The target was a tetratricopeptide repeat-containing protein from Bilateria.

Target sequence: MEGKELKATLKLARDAIRAKEYKETLKHCKSILKHDKSNYNALVFVGVAAEGLEQPEQAIAAYRKATDIAPEQGLAWQGLCSFYEKADKEAYKADLAMVYEKLMHLCSE

Starting nanobody, numbered sequentially rather than by an antibody scheme: EVQLVESGGGLVQTGDSLRLSCAASGSDFDIPAMAWFRQAPGKQRELVARVFSNGSTYYADFAKVRFTISRDTAKQTVYLQMSSLRPEDTAVYYCAVFGRIDSYWGQGTQVTVSS

Predicted starting complex, target first:
Amino acid sequence: MEGKELKATLKLARDAIRAKEYKETLKHCKSILKHDKSNYNALVFVGVAAEGLEQPEQAIAAYRKATDIAPEQGLAWQGLCSFYEKADKEAYKADLAMVYEKLMHLCSE
Amino acid sequence: EVQLVESGGGLVQTGDSLRLSCAASGSDFDIPAMAWFRQAPGKQRELVARVFSNGSTYYADFAKVRFTISRDTAKQTVYLQMSSLRPEDTAVYYCAVFGRIDSYWGQGTQVTVSS
């Protein structure tokens, strides 16, 4: 899956997120990740959908994998930030400090 | 889809204050973070300040004392109050809105600080 098909499937996943159809989102993301397991946007979308399905461990895992693949891109770091702040700011204090530092260093992007 | 309209830039003198505004319009989405960036001639774009949906703020070192970021959630508007402006603050200032799955950028507003 490349080029035009990839763009279309990413758009379907994004549209599903906007409609809060998180199971449908994951279906599209799994299709992408089957052919490109390191697709940054698909991993971010998995994180968002997993949050919507109240699956925090899957959400964190997806965001973290996205940050490993493209540490210079901000969406995954922002996803981690928002997740940690909503869940328990004190329990994730060290993780939040690291994420805030990363977000500040991404100013050149 | 979100559209950003920046305003408030201009030519000012060293020591002056200036307030930048950026209004987000379009779909009524939850916007987790809004930010100001700047880019001076020949330099990379850099973060000035960021404000998160929970009200937390973060400033670049050069901005911590002289600049204040705030947001009006009802208007989906972010502000940058700049005081004690210096010639090195001369740059194009960009508003950015960070959604959950996309980021949006304004076209920029020029701030020029003369001696």

Every structure and binding outcome here was computed, with no experimental measurement behind it.

The first step, I to L at binder position 101, appeared to impair predicted binding. In the binder's CDR3 loop, I101 had rested against target residues R14, I17 and F45, but with leucine the binder could not be placed reliably. The two side chains are equally large and differ in branching, so this site probably depended on shape as well as hydrophobicity. The starting design remained the current lead.

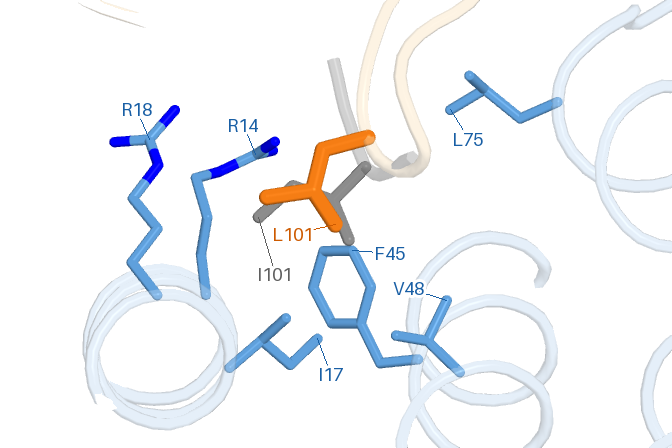
I to L at position 101, with the old side chain gray, the new one orange, and target residues R14, I17, R18, F45, V48 and L75 blue. Here and below, any dashes link polar atoms that lie close in one sampled model; the discussion ignores those that don't recur across predictions.

The next variant carried G to T at position 99, and its modelled binding was on par with that of the current lead. This CDR3 glycine had only grazed the target's L75 and Q78, and threonine did the same. There seemed to be room for a small side chain but little for it to do, and glycine stayed.

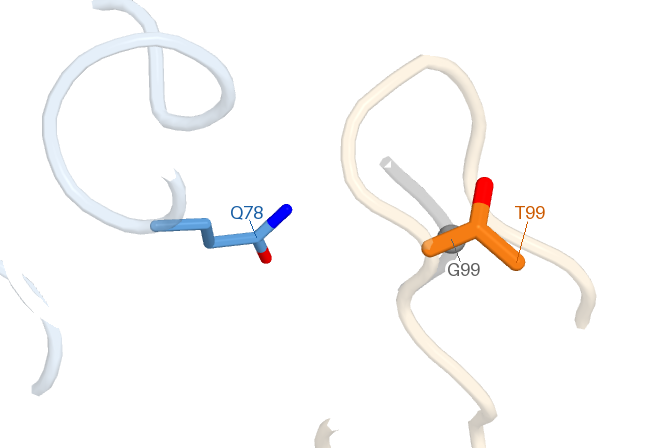
G to T at position 99, with target residue Q78.

The binder bearing R to D at position 50 was predicted to stick far worse than the current lead. R50, in CDR2, had lain against the target's L103, whereas the aspartate variant had no dependable binding arrangement and was dropped. Arginine can offer a leucine its long hydrocarbon stem, while aspartate may have brought a charge too close to that nonpolar surface.

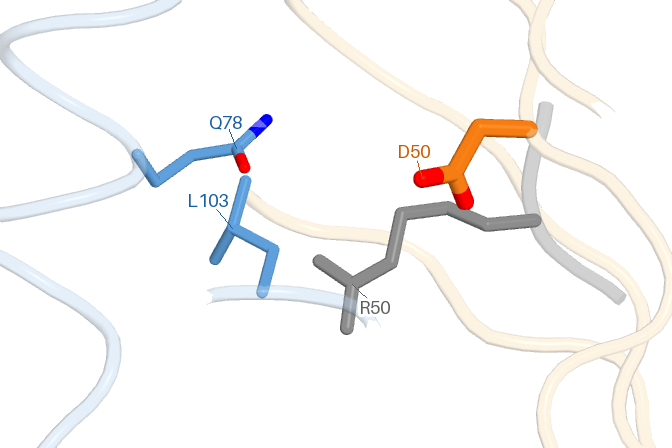
R to D at position 50, with target residues Q78 and L103.

With P to I at position 32, predicted binding moved upward. The CDR1 proline had made no consistent contact, while isoleucine settled against the target's Q78 and S82. Elsewhere, binder D30 gained a salt bridge to target K86, binder R50 a hydrogen bond to the backbone of target L106, and binder S53 one to target E85. The larger side chain plausibly filled a gap and helped seat the neighboring loops. This variant became the current lead.

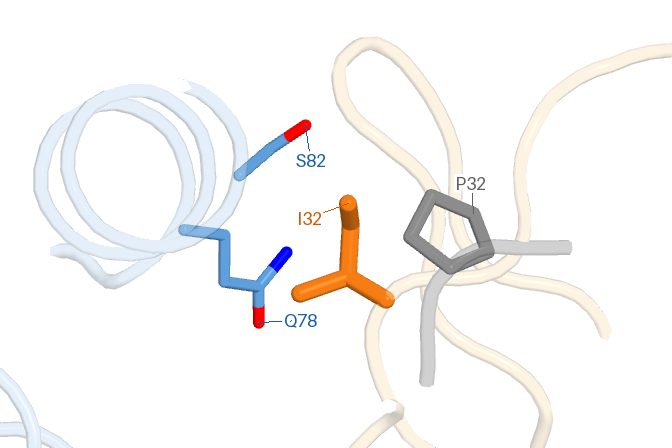
P to I at position 32, with target residues Q78 and S82.

Changing F to N at position 98 appeared to weaken computed binding. Both residues at this CDR3 position lay against the target's Q78, and binder F52 even gained a contact with target M104, so the contacts alone did not explain the decline. Perhaps a small polar amide covered the surface less well than an aromatic ring. F98 was kept.

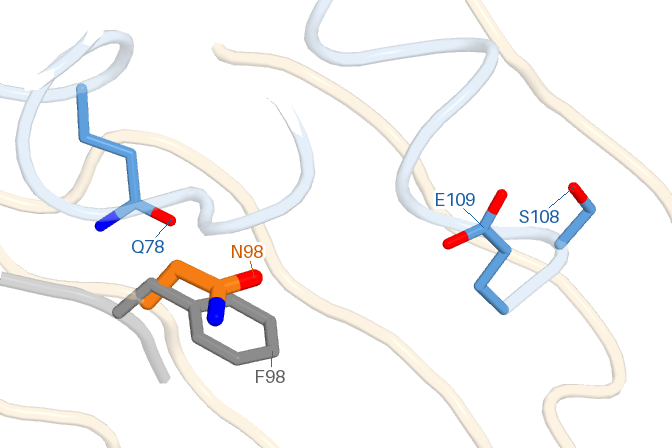
F to N at position 98, with target residues Q78, S108 and E109.

For the variant with Y to N at position 58, predicted binding matched that of the current lead. Asparagine preserved this CDR2 position's contact with the target's M104, and binder N54 picked up a hydrogen bond to target E85. The ring seemed dispensable here, but removing it brought no advantage, and the mutation was left behind.

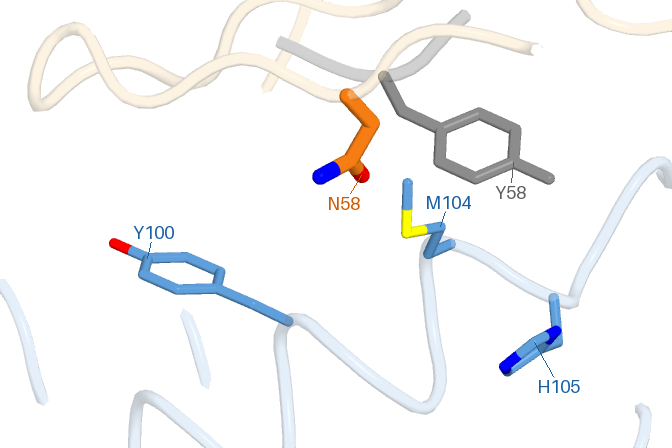
Y to N at position 58, with target residues Y100, M104 and H105.

The binder carrying S to N at position 103 was expected to hold the target better than the current lead. This CDR3 serine had only brushed the target's E109, whereas asparagine formed a hydrogen bond to target Q78, probably helped by its longer reach. Binder F29 also met target V48, and binder I101 gained a backbone hydrogen bond to target R14 and a contact with R18. The mutation joined I32 in the current lead.

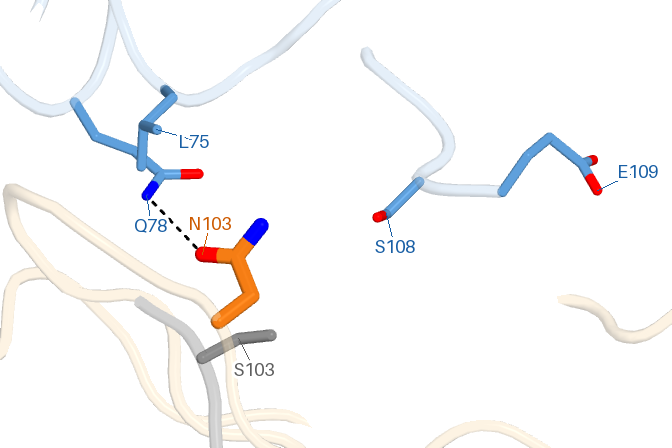
S to N at position 103, with target residues L75, Q78, S108 and E109.

For R to P at position 100, the direction of predicted binding was steeply downward. R100, in CDR3, had formed a salt bridge with the target's E51 and touched S82, despite the like charge of target K86 nearby. With proline the binder shifted, and the backbone at this position bonded to target Q58. Binder F29 lost target I17 and V48, and binder D30 lost its salt bridge. Both the missing charge and proline's rigid backbone may have contributed, and arginine stayed.

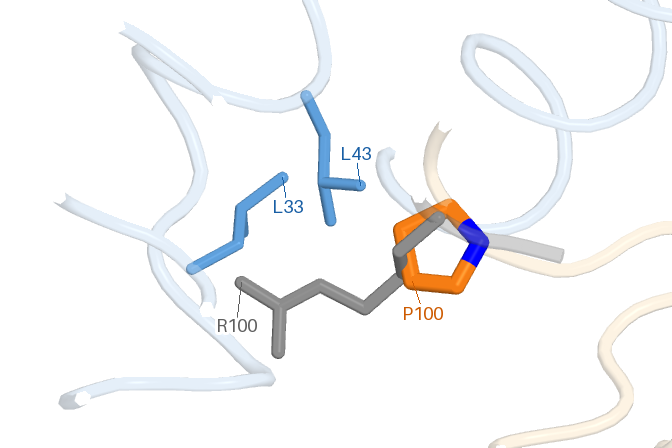
R to P at position 100, with the old binder laid onto the new pose and target residues L33 and L43 drawn.

The mutation S to T at position 56 appeared to have no effect on modelled binding and was not kept. The CDR2 serine had no regular partner, and threonine only skimmed the target's Y100. Binder F29 lost its contacts with target I17 and V48, and binder I101 its backbone hydrogen bond to target R14, which suggested that these interactions mattered little.

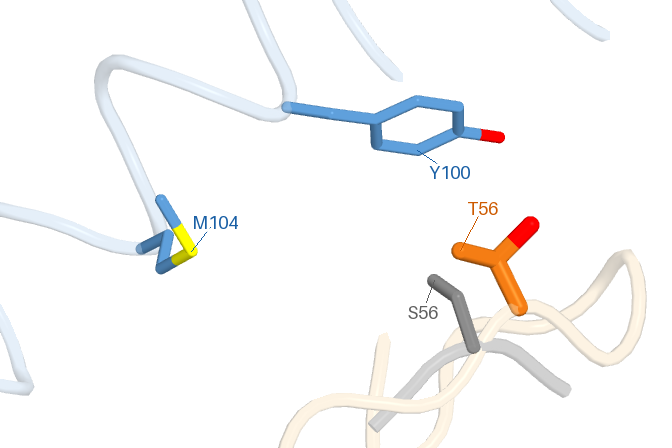
S to T at position 56, with target residues Y100 and M104.

The next step assessed D to A at position 30, and computed binding was level with that of the current lead. Alanine removed the salt bridge between CDR1 and the target's K86 and made no lasting contact itself, while binder N54 gained a hydrogen bond to target E85. The bridge may have been worth little, as is common when water competes for the charges, or the new bond may have offset it. D30 remained.

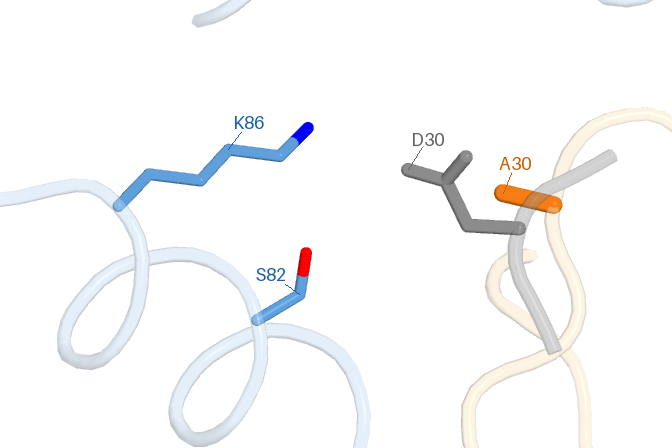
D to A at position 30, with target residues S82 and K86.

The binder bearing R to N at position 100 was predicted to stick much less well than the current lead. Asparagine touched the target's V48 but gave up the E51 salt bridge and the S82 contact. Binder F29 lost target I17 and V48, and binder I101 also lost V48, although binder N54 came against target E85. Since asparagine lacks proline's rigidity, the loss of arginine's charge or reach now looked costly in itself. The mutation was discarded.

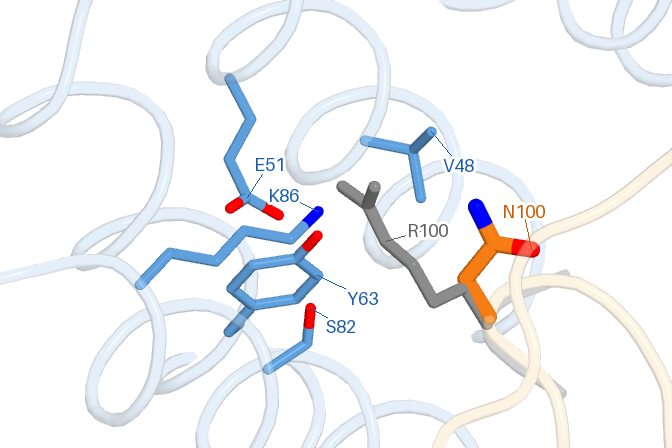
R to N at position 100, with target residues V48, E51, Y63, S82 and K86.

With Y to F at position 58, predicted binding moved in neither direction. Phenylalanine lay against the target's M104 as tyrosine had, while binder N54 gained a hydrogen bond to target E85 and binder F98 lost its contact with target Q78. Taken with the earlier asparagine, this implied that neither the hydroxyl nor the ring was essential. The current lead kept Y58.

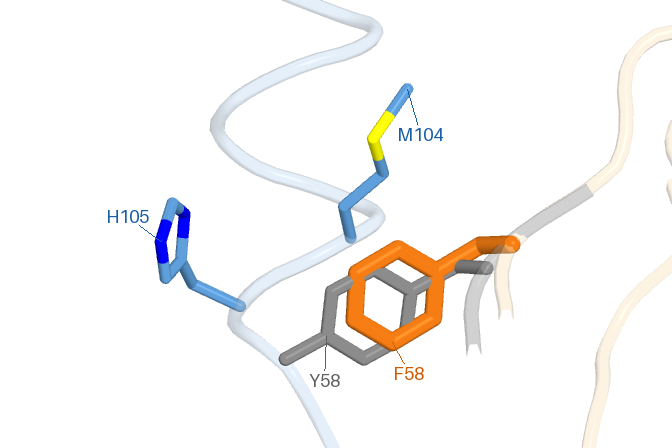
Y to F at position 58, with target residues M104 and H105.

Changing N to D at position 54 appeared to impair modelled binding severely. The CDR2 asparagine had made a hydrogen bond to the target's Y100, whereas aspartate placed a negative charge near target E85. Binder F29 lost target V48 and binder I101 its backbone bond to target R14, but those losses had been tolerated before. As the two side chains are similar in shape, repulsion and the missing bond to Y100 were likelier causes. N54 stayed.

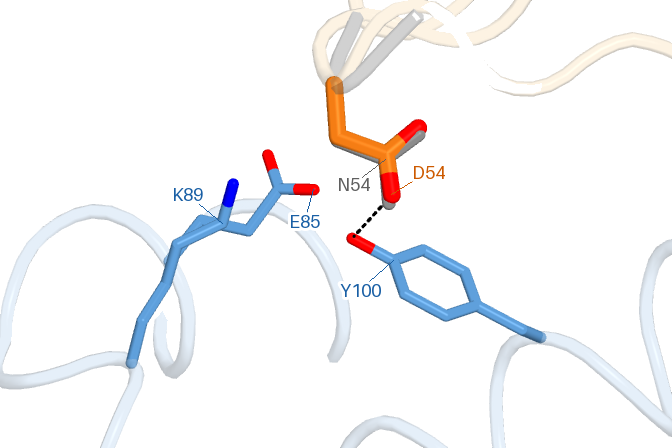
N to D at position 54, with target residues E85, K89 and Y100.

For the variant with R to L at position 100, predicted binding was far weaker than that of the current lead. No trustworthy complex emerged, so the new contacts were unknown, but leucine could not have reproduced the salt bridge to the target's E51. Proline, asparagine and leucine had now all fared badly, consistent with a need for a long, positive side chain. Arginine was retained.

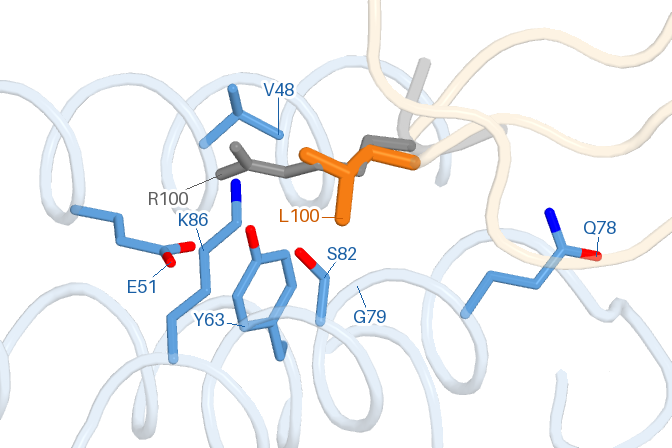
R to L at position 100, with the variant laid onto the earlier design's pose and target residues V48, E51, Y63, Q78, G79, S82 and K86 drawn.

The binder carrying R to L at position 50 was expected to stick far better than the current lead. Arginine had made hydrogen bonds to the backbone of target L103 and L106, while leucine only grazed M104. Binder F98 gained target C107, but binder F29 lost target I17 and V48, and binder I101 its backbone bond to target R14. These contacts hardly explained so large a gain. One reading, which also fitted the aspartate result, was that burying a charge against this nonpolar patch was costly. L50 joined I32 and N103 in the current lead.

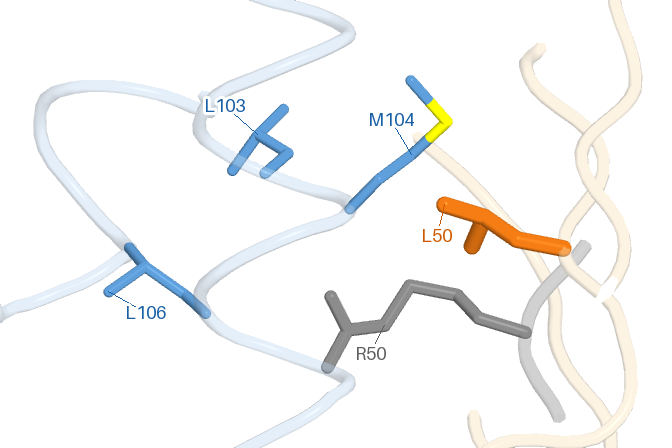
R to L at position 50, with target residues L103, M104 and L106.

For F to L at position 52, the trend in computed binding was flat. The CDR2 ring had spanned the target's C81, Y100 and L103, while leucine reached only Y100. Binder L47 gained target S108 and binder L50 closed onto target M104 and C107, though binder R100 lost target V48. The new contacts may have compensated for the smaller side chain, and F52 was kept.

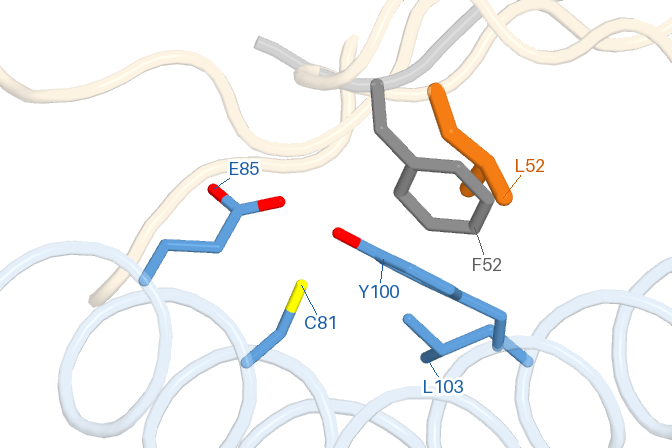
F to L at position 52, with target residues C81, E85, Y100 and L103.

The mutation L to I at position 50 appeared to leave predicted binding unchanged. Isoleucine pressed against the target's M104, which leucine had only brushed, and the binder's framework residue L47 met M104 too. The added contact brought no clear benefit, suggesting that nonpolar character mattered more here than branching. Leucine stayed.

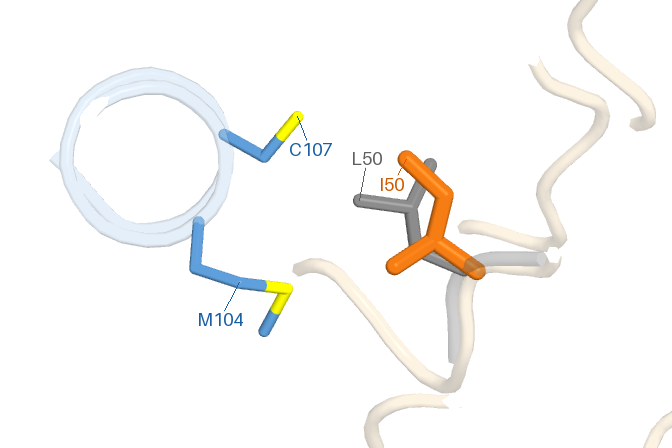
L to I at position 50, with target residues M104 and C107.

The best design overall combined P to I at position 32, R to L at position 50 and S to N at position 103. It was predicted to bind far better than the starting nanobody, and its interface was modelled with confidence.

Final sequence: EVQLVESGGGLVQTGDSLRLSCAASGSDFDIIAMAWFRQAPGKQRELVALVFSNGSTYYADFAKVRFTISRDTAKQTVYLQMSSLRPEDTAVYYCAVFGRIDNYWGQGTQVTVSS

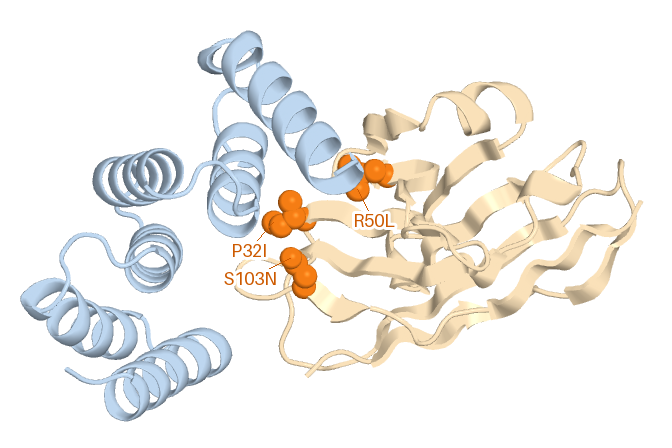
The whole final complex, with the target pale blue, the binder pale orange and the side chains that differ from the start as orange spheres.

In CDR3, the predictions favored a long, positive R100 paired with target E51, a branched I101 against target R14, I17, R18, F45 and V48, and an aromatic F98 against target Q78 and C107. They also favored the amide of N103 bonding to target Q78, a residue that the nonpolar I32 of CDR1 covered along with C81 and S82. In CDR2, they preferred leucine or isoleucine at position 50, near target M104, and a neutral N54 beside target E85 and Y100. Binder D102 and Y104 bonded to target R18, binder S53 bonded to target E85, and framework F37 and L47 met target C107, but no mutation tested these positions.

Binder positions 30, 52, 56, 58 and 99 tolerated the substitutions tried without benefiting from them. The changes to avoid, by these predictions, were a charge at position 50, an acid at 54, asparagine at 98, leucine at 101 and the loss of arginine at 100.